Target, the bacterial protein ApaG: MPSSRAVTRGVVVEVESAFSEAHSEPAQGNWFFLYTIRITNEGDEPVQLISRHWIITDGSGGEEEVRGPGVVGKQPVLSPGESFEYTSGCPLTTTVGSMRGTYQMITSEGESFEAQVAPFTLSLPYALN

Starting design, a 63-residue minibinder: MSEEKRRERDAAVAEIERLFKASRAGTREAVEARTSIYQDFLRRFPDEESRRIIRRVWLTYRA

The two are predicted to dock like this:
């Protein structure tokens, strides 16, 4: 199962992704991938997730950038030790690709920083062999 | 695509955008439900422009 992990100023971002055969339509060039992200504040001050920035690369090398507020309609506040987990999905027109990006975080004192999301692969489970 | 079909496509995009904005649960079940809406749209509007539009809507509100 493809995964990634990165730590930025104590904010740990862990990702696991999986191909969704049930929600893919290969005859129409649609390959759908699920991913679950767990964000843990291992730092010593509260932070809030404000927005996300994705860079999505498909199997042809095409890149796409996406920016949006929050995650799944939420801007969670994470006290030290707290985690937030969500599942979402990414449609590709190729059988392999990757995602990477950042979450804009703000501290209780108003300082902004970007928590890194390390690149993770989106692929069919047998395409990696 | 005819102008009438394009107008129908744009109306469908607007409605899907409203649905994705109104429902923002981060569960696997919520993703699966929206995937059905996404796939139904592609069956109705299989051209490359419509595919790019709905993909952008999905990425904006669900990714």
């Amino acid at each position: 199962m493809p995964s990634s992990r990165a730590v930025t100023r104590g904010v740990v971002v862990e990702v696991e992704s999986a191909f969704s055969e049930a929600h893919s339509e290969p005859a129409q060039g649609n390959w759908f991938f699920l991913y679950t992200i767990r964000i843990t504040n291992e730092g010593d001050e509260p932070v809030q997730l404000i927005s996300r920035h994705w860079i999505i690369t498909d199997g042809s090398g095409g890149e796409e950038e996406v920016r949006g507020p929050g995650v799944v309609g939420k801007q969670p506040v994470l006290s030290p030790g707290e985690s937030f987990e969500y599942t979402s999905g990414c449609p590709l027109t190729t059988t392999v690709g990757s995602m990477r990006g950042t979450y804009q975080m703000i501290t209780s004192e108003g300082e902004s920083f970007e928590a890194q999301v390390a690149p993770f692969t989106l692929s069919l489970p047998y395409a990696l062999n | 695509m005819s102008e009438e079909k394009r107008r129908e496509r744009d109306a469908a995009v607007a409605e899907i955008e409203r649905l994705f904005k109104a429902s923002r649960a981060g569960t696997r079940e919520a993703v699966e439900a929206r995937t059905s809406i996404y796939q139904d749209f592609l069956r109705r509007f299989p051209d490359e422009e419509s595919r790019r539009i709905i993909r952008r809507v999905w990425l904006t509100y669900r990714a």

The site is a stretch of ApaG strands and their flanking loops. Target Phe32, Leu34, Ile56, Val66 and Pro91 offer nonpolar surface, while Glu25, Glu64 and Arg52 supply charge. The binder lays its second and third helices across this site. The loop before its second helix meets target Thr87, and its C-terminal end lies by target Arg52 and Trp54. All structures and outcomes here come from computational prediction, not from an assay.

## Variant 1

Arg43Asn/Ala63Asp is expected to bind about as well as the starting design. In the binder's second helix, Asn43 gives up the salt bridge to target Glu25. At the C-terminus, where alanine made backbone hydrogen bonds, Asp63 adds a salt bridge to target Arg52 and rests against Val71, Val72 and Tyr86. Binder Arg56 also loses its pairing with target Glu64. Gains and losses may cancel, and neither replacement is kept.

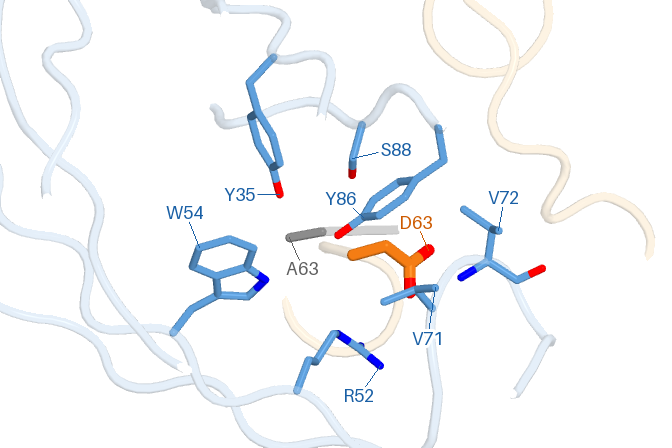
Ala63Asp, with the old side chain gray, the new one orange, and target residues including Arg52, Trp54 and Tyr86 blue. Dashes in these pictures mark polar contacts in a single prediction; some don't hold up in repeat predictions, and the text doesn't count them.

## Variant 2

Arg24Leu/Arg55Leu is predicted to be a much weaker binder and is dropped. Binder loop residue Arg24 lay against target Gly73, which leucine only grazes. In the third helix, Leu55 touches target Pro91 but cannot reproduce arginine's hydrogen bond to that backbone or its salt bridge to Glu64. Either lost arginine could account for the decline.

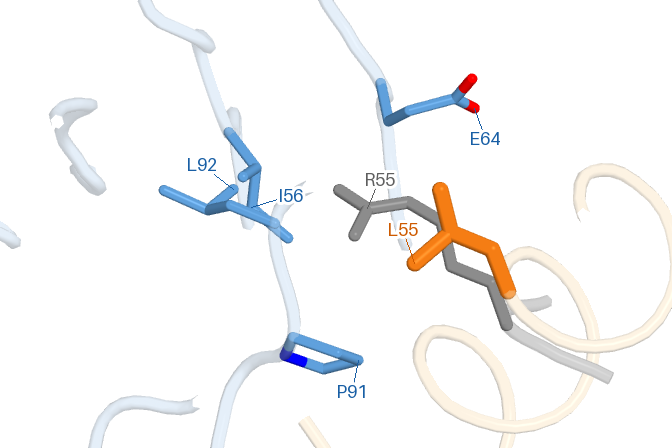
Arg55Leu beside target Ile56, Glu64, Pro91 and Leu92.

## Variant 3

With Glu32Arg/Tyr61Arg, predicted binding is essentially unchanged, so the starting design stays. Binder position 32 leans on target His23 with either charge, suggesting that this contact does not need an acid. Binder Tyr61 only skimmed target Arg52, and Arg61 finds no stable partner. Some backbone hydrogen bonds from the binder's tail disappear without an evident net cost.

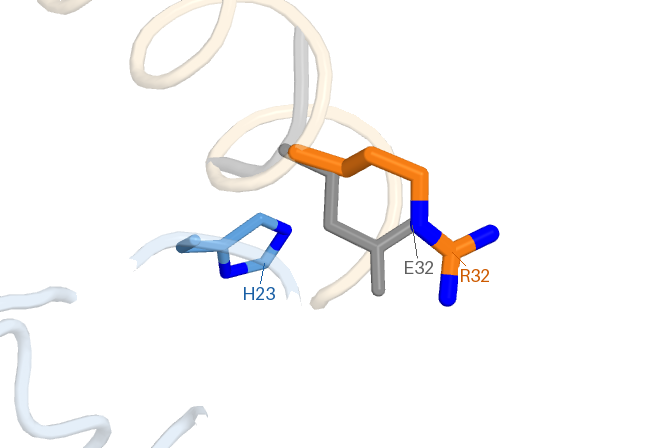
Glu32Arg next to target His23.

## Variant 4

Arg51Glu/Arg55Met is expected to be a comparable binder and is not retained. Both positions are in the third helix. Glu51 loses arginine's hydrogen bonds to target Gln28 and Asn30, while Met55 trades polar bonds with target Glu64 and Pro91 for packing against Pro91 and Thr93. Arg55 can therefore be replaced in this setting, perhaps because flexible methionine compensates through nonpolar contact.

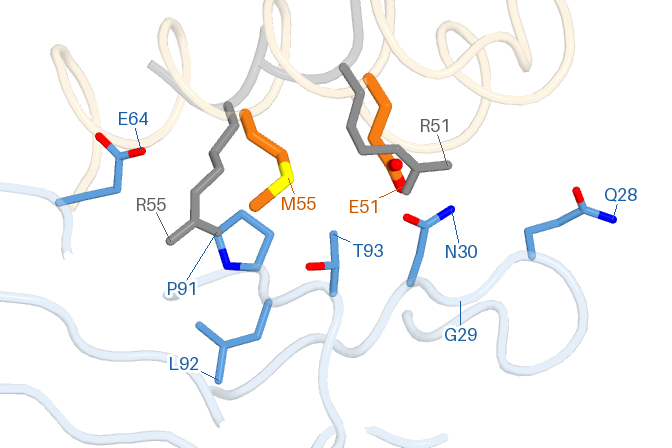
Arg51Glu and Arg55Met near target Gln28, Asn30, Glu64, Pro91 and Thr93.

## Variant 5

A much weaker binder is expected from Arg24Ile/Arg56Asp, which is discarded. Ile24 still covers target Gly73 and adds Val72. Asp56, in the third helix, loses the salt bridge to target Glu64 and the hydrogen bond to the Glu65 backbone. A short acid seems poorly suited to this acidic strand, although the loss of binder Arg24 may contribute too.

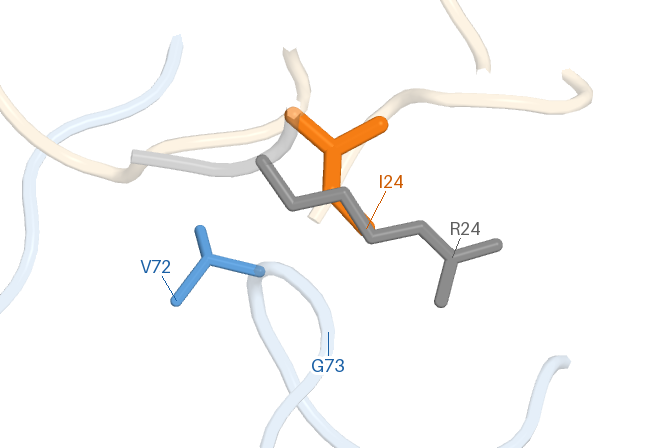
Arg24Ile with target Val72 and Gly73.

## Variant 6

Ala25Pro/Arg62Tyr is expected to be a stronger binder and becomes the best design so far. The contacts do not explain why. Pro25 lacks even alanine's light touch on target Val72, and Tyr62 keeps the backbone hydrogen bond that arginine made to target Ser88. Proline may stiffen the binder loop, or removing a positive charge near target Arg52 may help, but the pair leaves these possibilities unseparated.

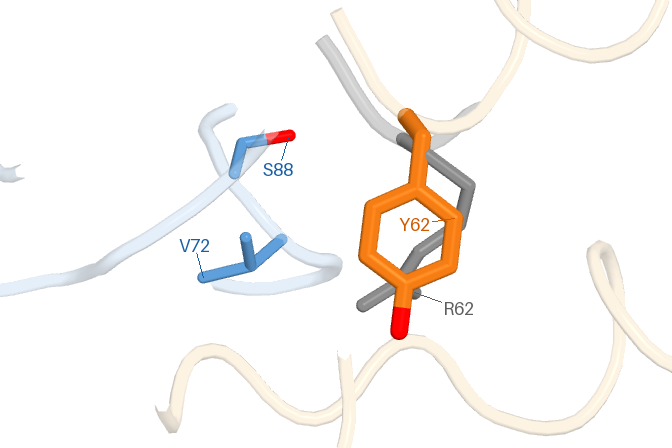
Arg62Tyr with target Val72 and Ser88.

## Variant 7

Tyr61Glu/Tyr62Gln leaves expected binding level with the best design so far and is not adopted. At the end of the binder's third helix, position 61 still brushes target Arg52, and position 62 still bonds to target Ser88 through its backbone. Neither aromatic ring appears necessary, as fits a segment that engages mainly through its main chain.

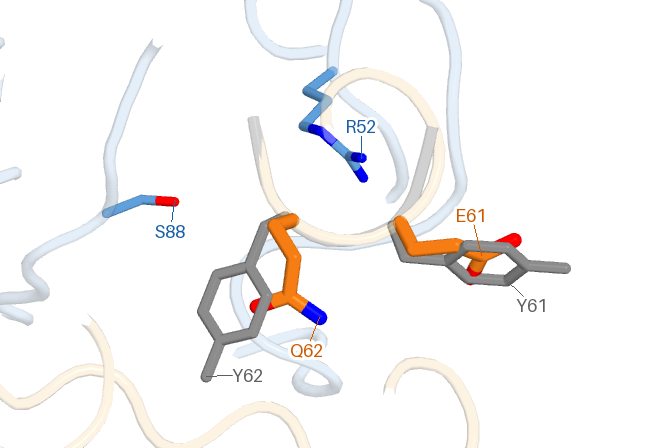
Tyr61Glu and Tyr62Gln near target Arg52 and Ser88.

## Variant 8

Arg28Ser/Glu32Thr gives a weaker predicted binder and is set aside. Both original residues, early in the second helix, reach target Leu34. Ser28 makes only glancing contact with target Thr87, and Thr32 retains only His23. The shorter side chains probably leave the nonpolar Leu34 less well covered.

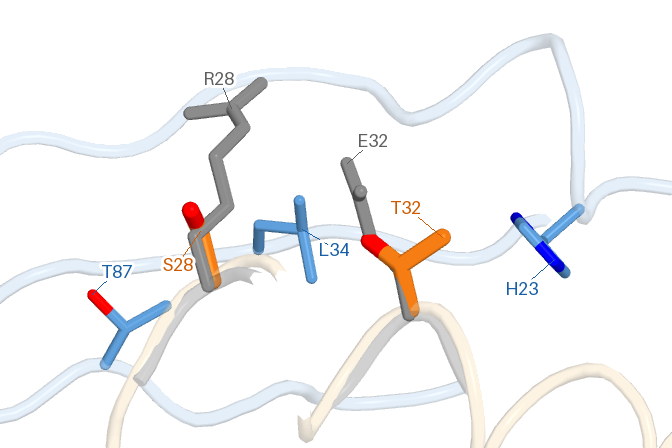
Arg28Ser and Glu32Thr with target His23, Leu34 and Thr87.

## Variant 9

For Gly26Leu/Arg43Ala, the expectation is a much weaker binder, and neither change is kept. Leu26 preserves the main-chain hydrogen bond to target Thr87 and adds contact with Val72 and Lys74. Ala43 loses the salt bridge to target Glu25. Since variant 1 tolerated that loss, suspicion falls on position 26, where glycine may permit a loop shape that leucine strains.

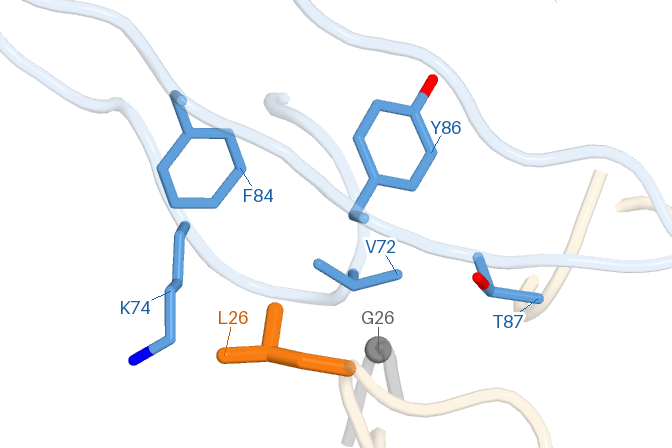
Gly26Leu among target Val72, Lys74, Phe84, Tyr86 and Thr87.

## Variant 10

Arg55Pro/Ala63Phe is expected to be a far weaker binder and is rejected. The binder can no longer be placed reliably, so its new contacts are unknown. Previously, Arg55 engaged target Glu64 and Pro91, and the Ala63 backbone bonded to target Tyr35, Arg52 and Trp54. Proline may disrupt the third helix, and phenylalanine may be too bulky for the terminal position.

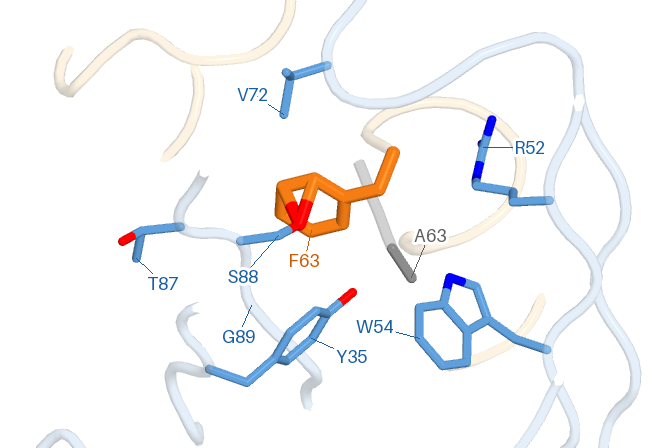
Ala63Phe with target residues including Tyr35, Arg52 and Trp54.

## Variant 11

Predicted binding weakens with Arg28Phe/Thr60Trp, so the best design so far stands. Phe28 maintains contact with target Leu34 and adds Thr87. Trp60, in the third helix, keeps the backbone hydrogen bond to target Arg52 and spreads over Arg67, Gly68 and Pro69. These added contacts do not account for the decline, though they show that covering more surface need not help.

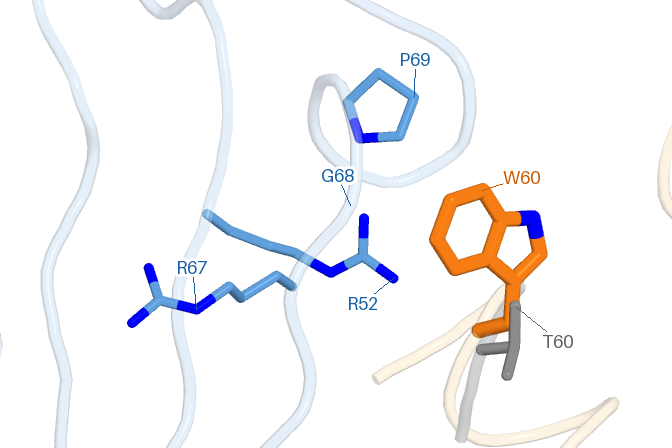
Thr60Trp beside target Arg52, Arg67, Gly68 and Pro69.

## Variant 12

Phe20Met/Thr35Ala is predicted to be a stronger binder, and both replacements are carried forward. In the second helix, Ala35 loses threonine's hydrogen bond to target His23 but still sits against His23 and Phe32. Binder Val31 regains a contact with target Leu34. Small, helix-favoring alanine may let the helix seat better. Position 20, in the first helix, has no lasting target contact before or after, but could contribute through the binder's own fold.

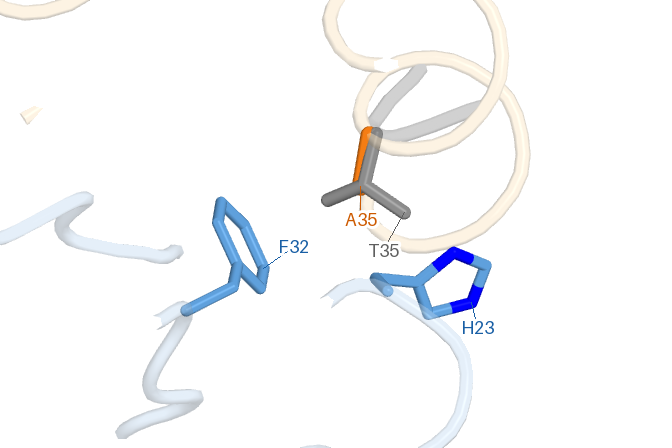
Thr35Ala against target His23 and Phe32.

## Variant 13

Leu42Thr/Ala63Ser makes no appreciable difference to expected binding and is left behind. In the second helix, Thr42 replaces leucine's packing against target Asn30 with a hydrogen bond, while binder Arg51 loses its own bond to that residue. Ser63 keeps backbone bonds to target Arg52 and Trp54, though not Tyr35. The exchange looks roughly even.

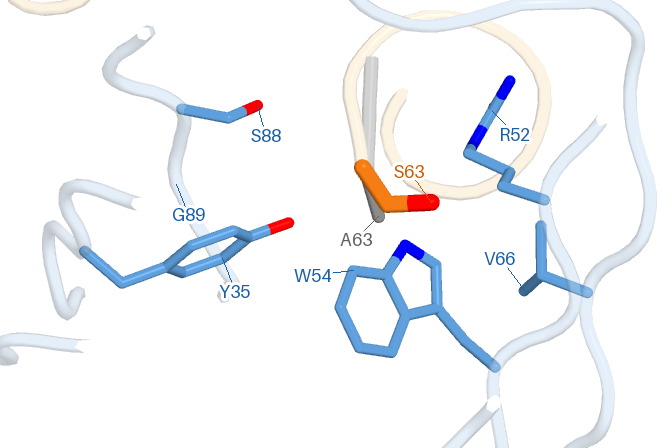
Ala63Ser near target Tyr35, Arg52, Trp54 and Ser88.

## Variant 14

Arg24Met/Tyr38Asp is expected to be a much weaker binder and goes no further. Met24 touches target Val72 as arginine did. In the second helix, Asp38 loses the tyrosine's contact with target Pro91, and binder Leu42 comes away from target Asn30. Aromatic rings pair well with proline, so losing Tyr38 is a plausible cause, but Arg24 is again removed at the same time.

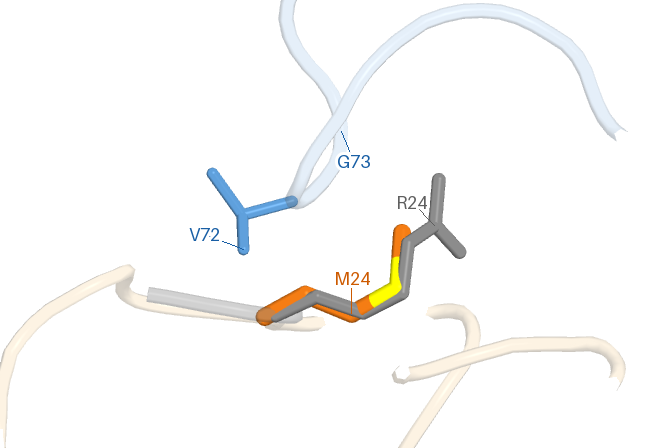
Arg24Met beside target Val72 and Gly73.

## Variant 15

The prediction for Ala35Gln/Arg51Gln is a weaker binder, and the pair is dropped. Gln35 keeps alanine's contacts with target His23 and Phe32 and restores a hydrogen bond to His23. Gln51 loses the bonds to target Gln28 and Asn30. Variant 4 tolerated losing those, so the larger side chain at binder position 35 is the likelier cause, despite its extra bond.

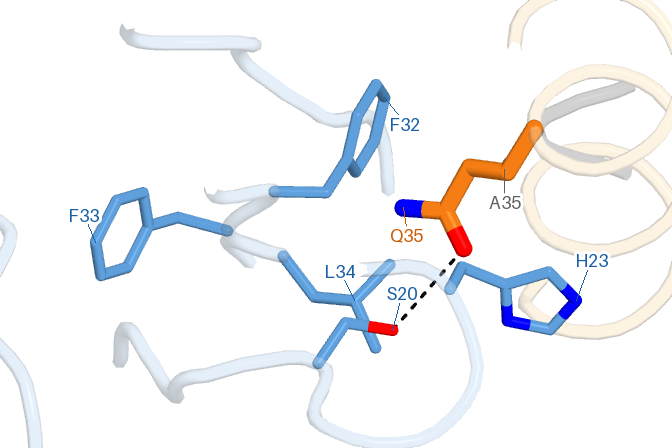
Ala35Gln among target Ser20, His23, Phe32, Phe33 and Leu34.

## Variant 16

Pro25Trp/Thr27Gln is expected to bind more weakly than the best design so far and is not kept. In the binder loop, Trp25 makes fuller contact with target Val72 than proline did, while position 27 remains at the fringe of target Thr87. The contacts offer no clear reason for the result. Losing proline's restraint on the loop would be consistent with variant 6.

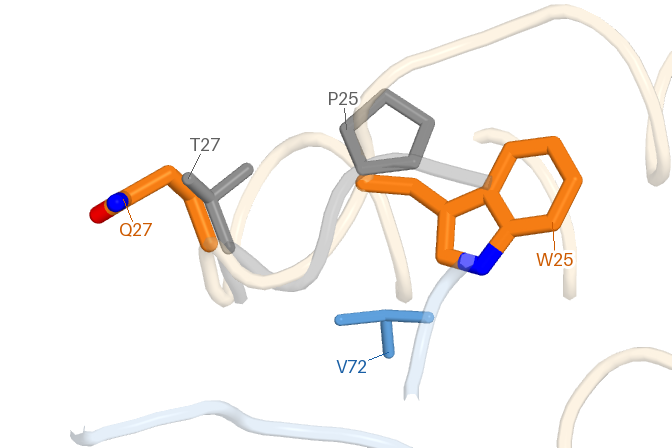
Pro25Trp and Thr27Gln with target Val72.

## Variant 17

Arg51Asn/Leu59Ile yields a stronger predicted binder and becomes the best design so far. Asn51 gives up arginine's hydrogen bonds to target Gln28 and Asn30, and Ile59 meets the same target Ile56 and Val66 as leucine. Elsewhere, binder Gln39, Leu42 and Arg56 gain hydrogen bonds to target Ala22, Gln28 and Glu65, respectively. Isoleucine may fit the nonpolar patch better, or the shorter Asn51 may let the helices settle, but neither is tested alone.

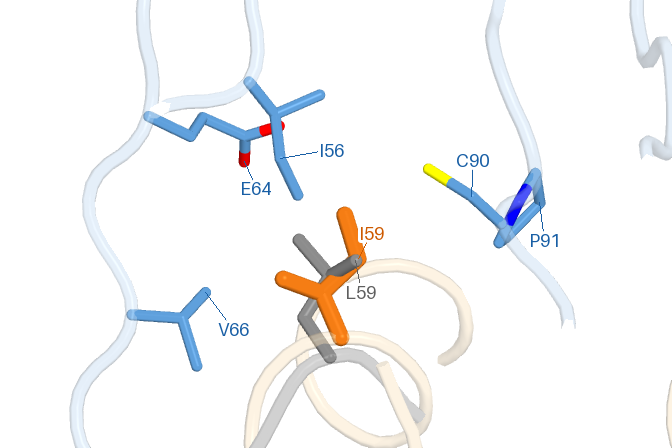
Leu59Ile with target Ile56, Glu64, Val66, Cys90 and Pro91.

## Variant 18

With Pro46Val/Ala63Tyr, a much weaker binder is expected, and the pair is discarded. Position 46, in the loop between the second and third helices, only skirts target Gln28 either way. Tyr63 keeps the backbone bond to target Arg52 and extends across Ile56, Val66, Gly89, Cys90 and Pro91, while binder Leu42, Arg55 and Arg56 lose hydrogen bonds. The ring may crowd surface already used by binder Trp58 and Ile59, although removing Pro46 could also unsettle the loop.

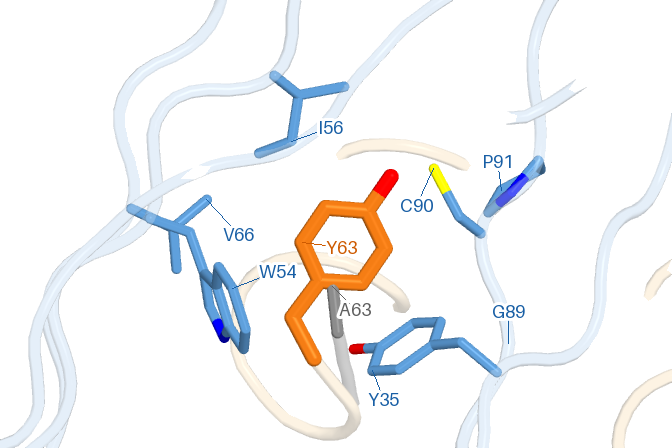
Ala63Tyr among target residues including Trp54, Ile56, Val66 and Pro91.

## The resulting design

Variant 17 is the overall best, carrying Phe20Met/Ala25Pro/Thr35Ala/Arg51Asn/Leu59Ile/Arg62Tyr. It is expected to be a much stronger binder than the starting design, and its interface is predicted with confidence.

Final sequence: MSEEKRRERDAAVAEIERLMKASRPGTREAVEARASIYQDFLRRFPDEESNRIIRRVWITYYA

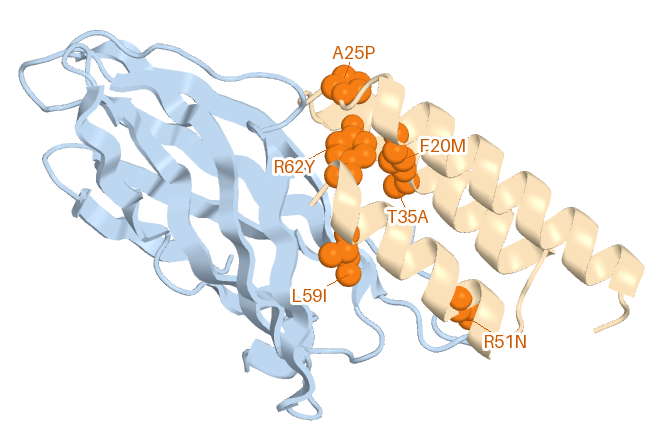
The whole final complex, with the target pale blue, the binder pale orange, and side chains that differ from the start as orange spheres.

## What ApaG wants from a binder

The predictions favor a closely fitted nonpolar center. Binder Trp58 lies against target Phe32, Gly89 and Pro91, aromatic Tyr38 against target Pro91, and branched Ile59 against target Ile56 and Val66. The second helix does best with a small residue at 35, facing target His23 and Phe32, and with side chains around Val31 long enough to cover target Leu34.

Around that center, binder Arg43 pairs with target Glu25, and binder Arg55 and Arg56 with target Glu64. Each of these salt bridges is lost in some variant without a net predicted cost, whereas every variant lacking binder Arg24 fares much worse. The favored loop keeps Arg24, Pro25 and Gly26, the last bonded to the backbone of target Thr87. The tail reaches target Arg52 and Ser88 through its main chain and accepts alanine, serine or aspartate at 63.

The predictions disfavor aromatic residues at binder position 63, bulk at 25, 26 or 35, acids at 38 or 56, and proline within the third helix. Because the replacements come in pairs, each of these preferences remains an inference. Overall, modest changes that preserve the fit do better than large side chains that simply add contact.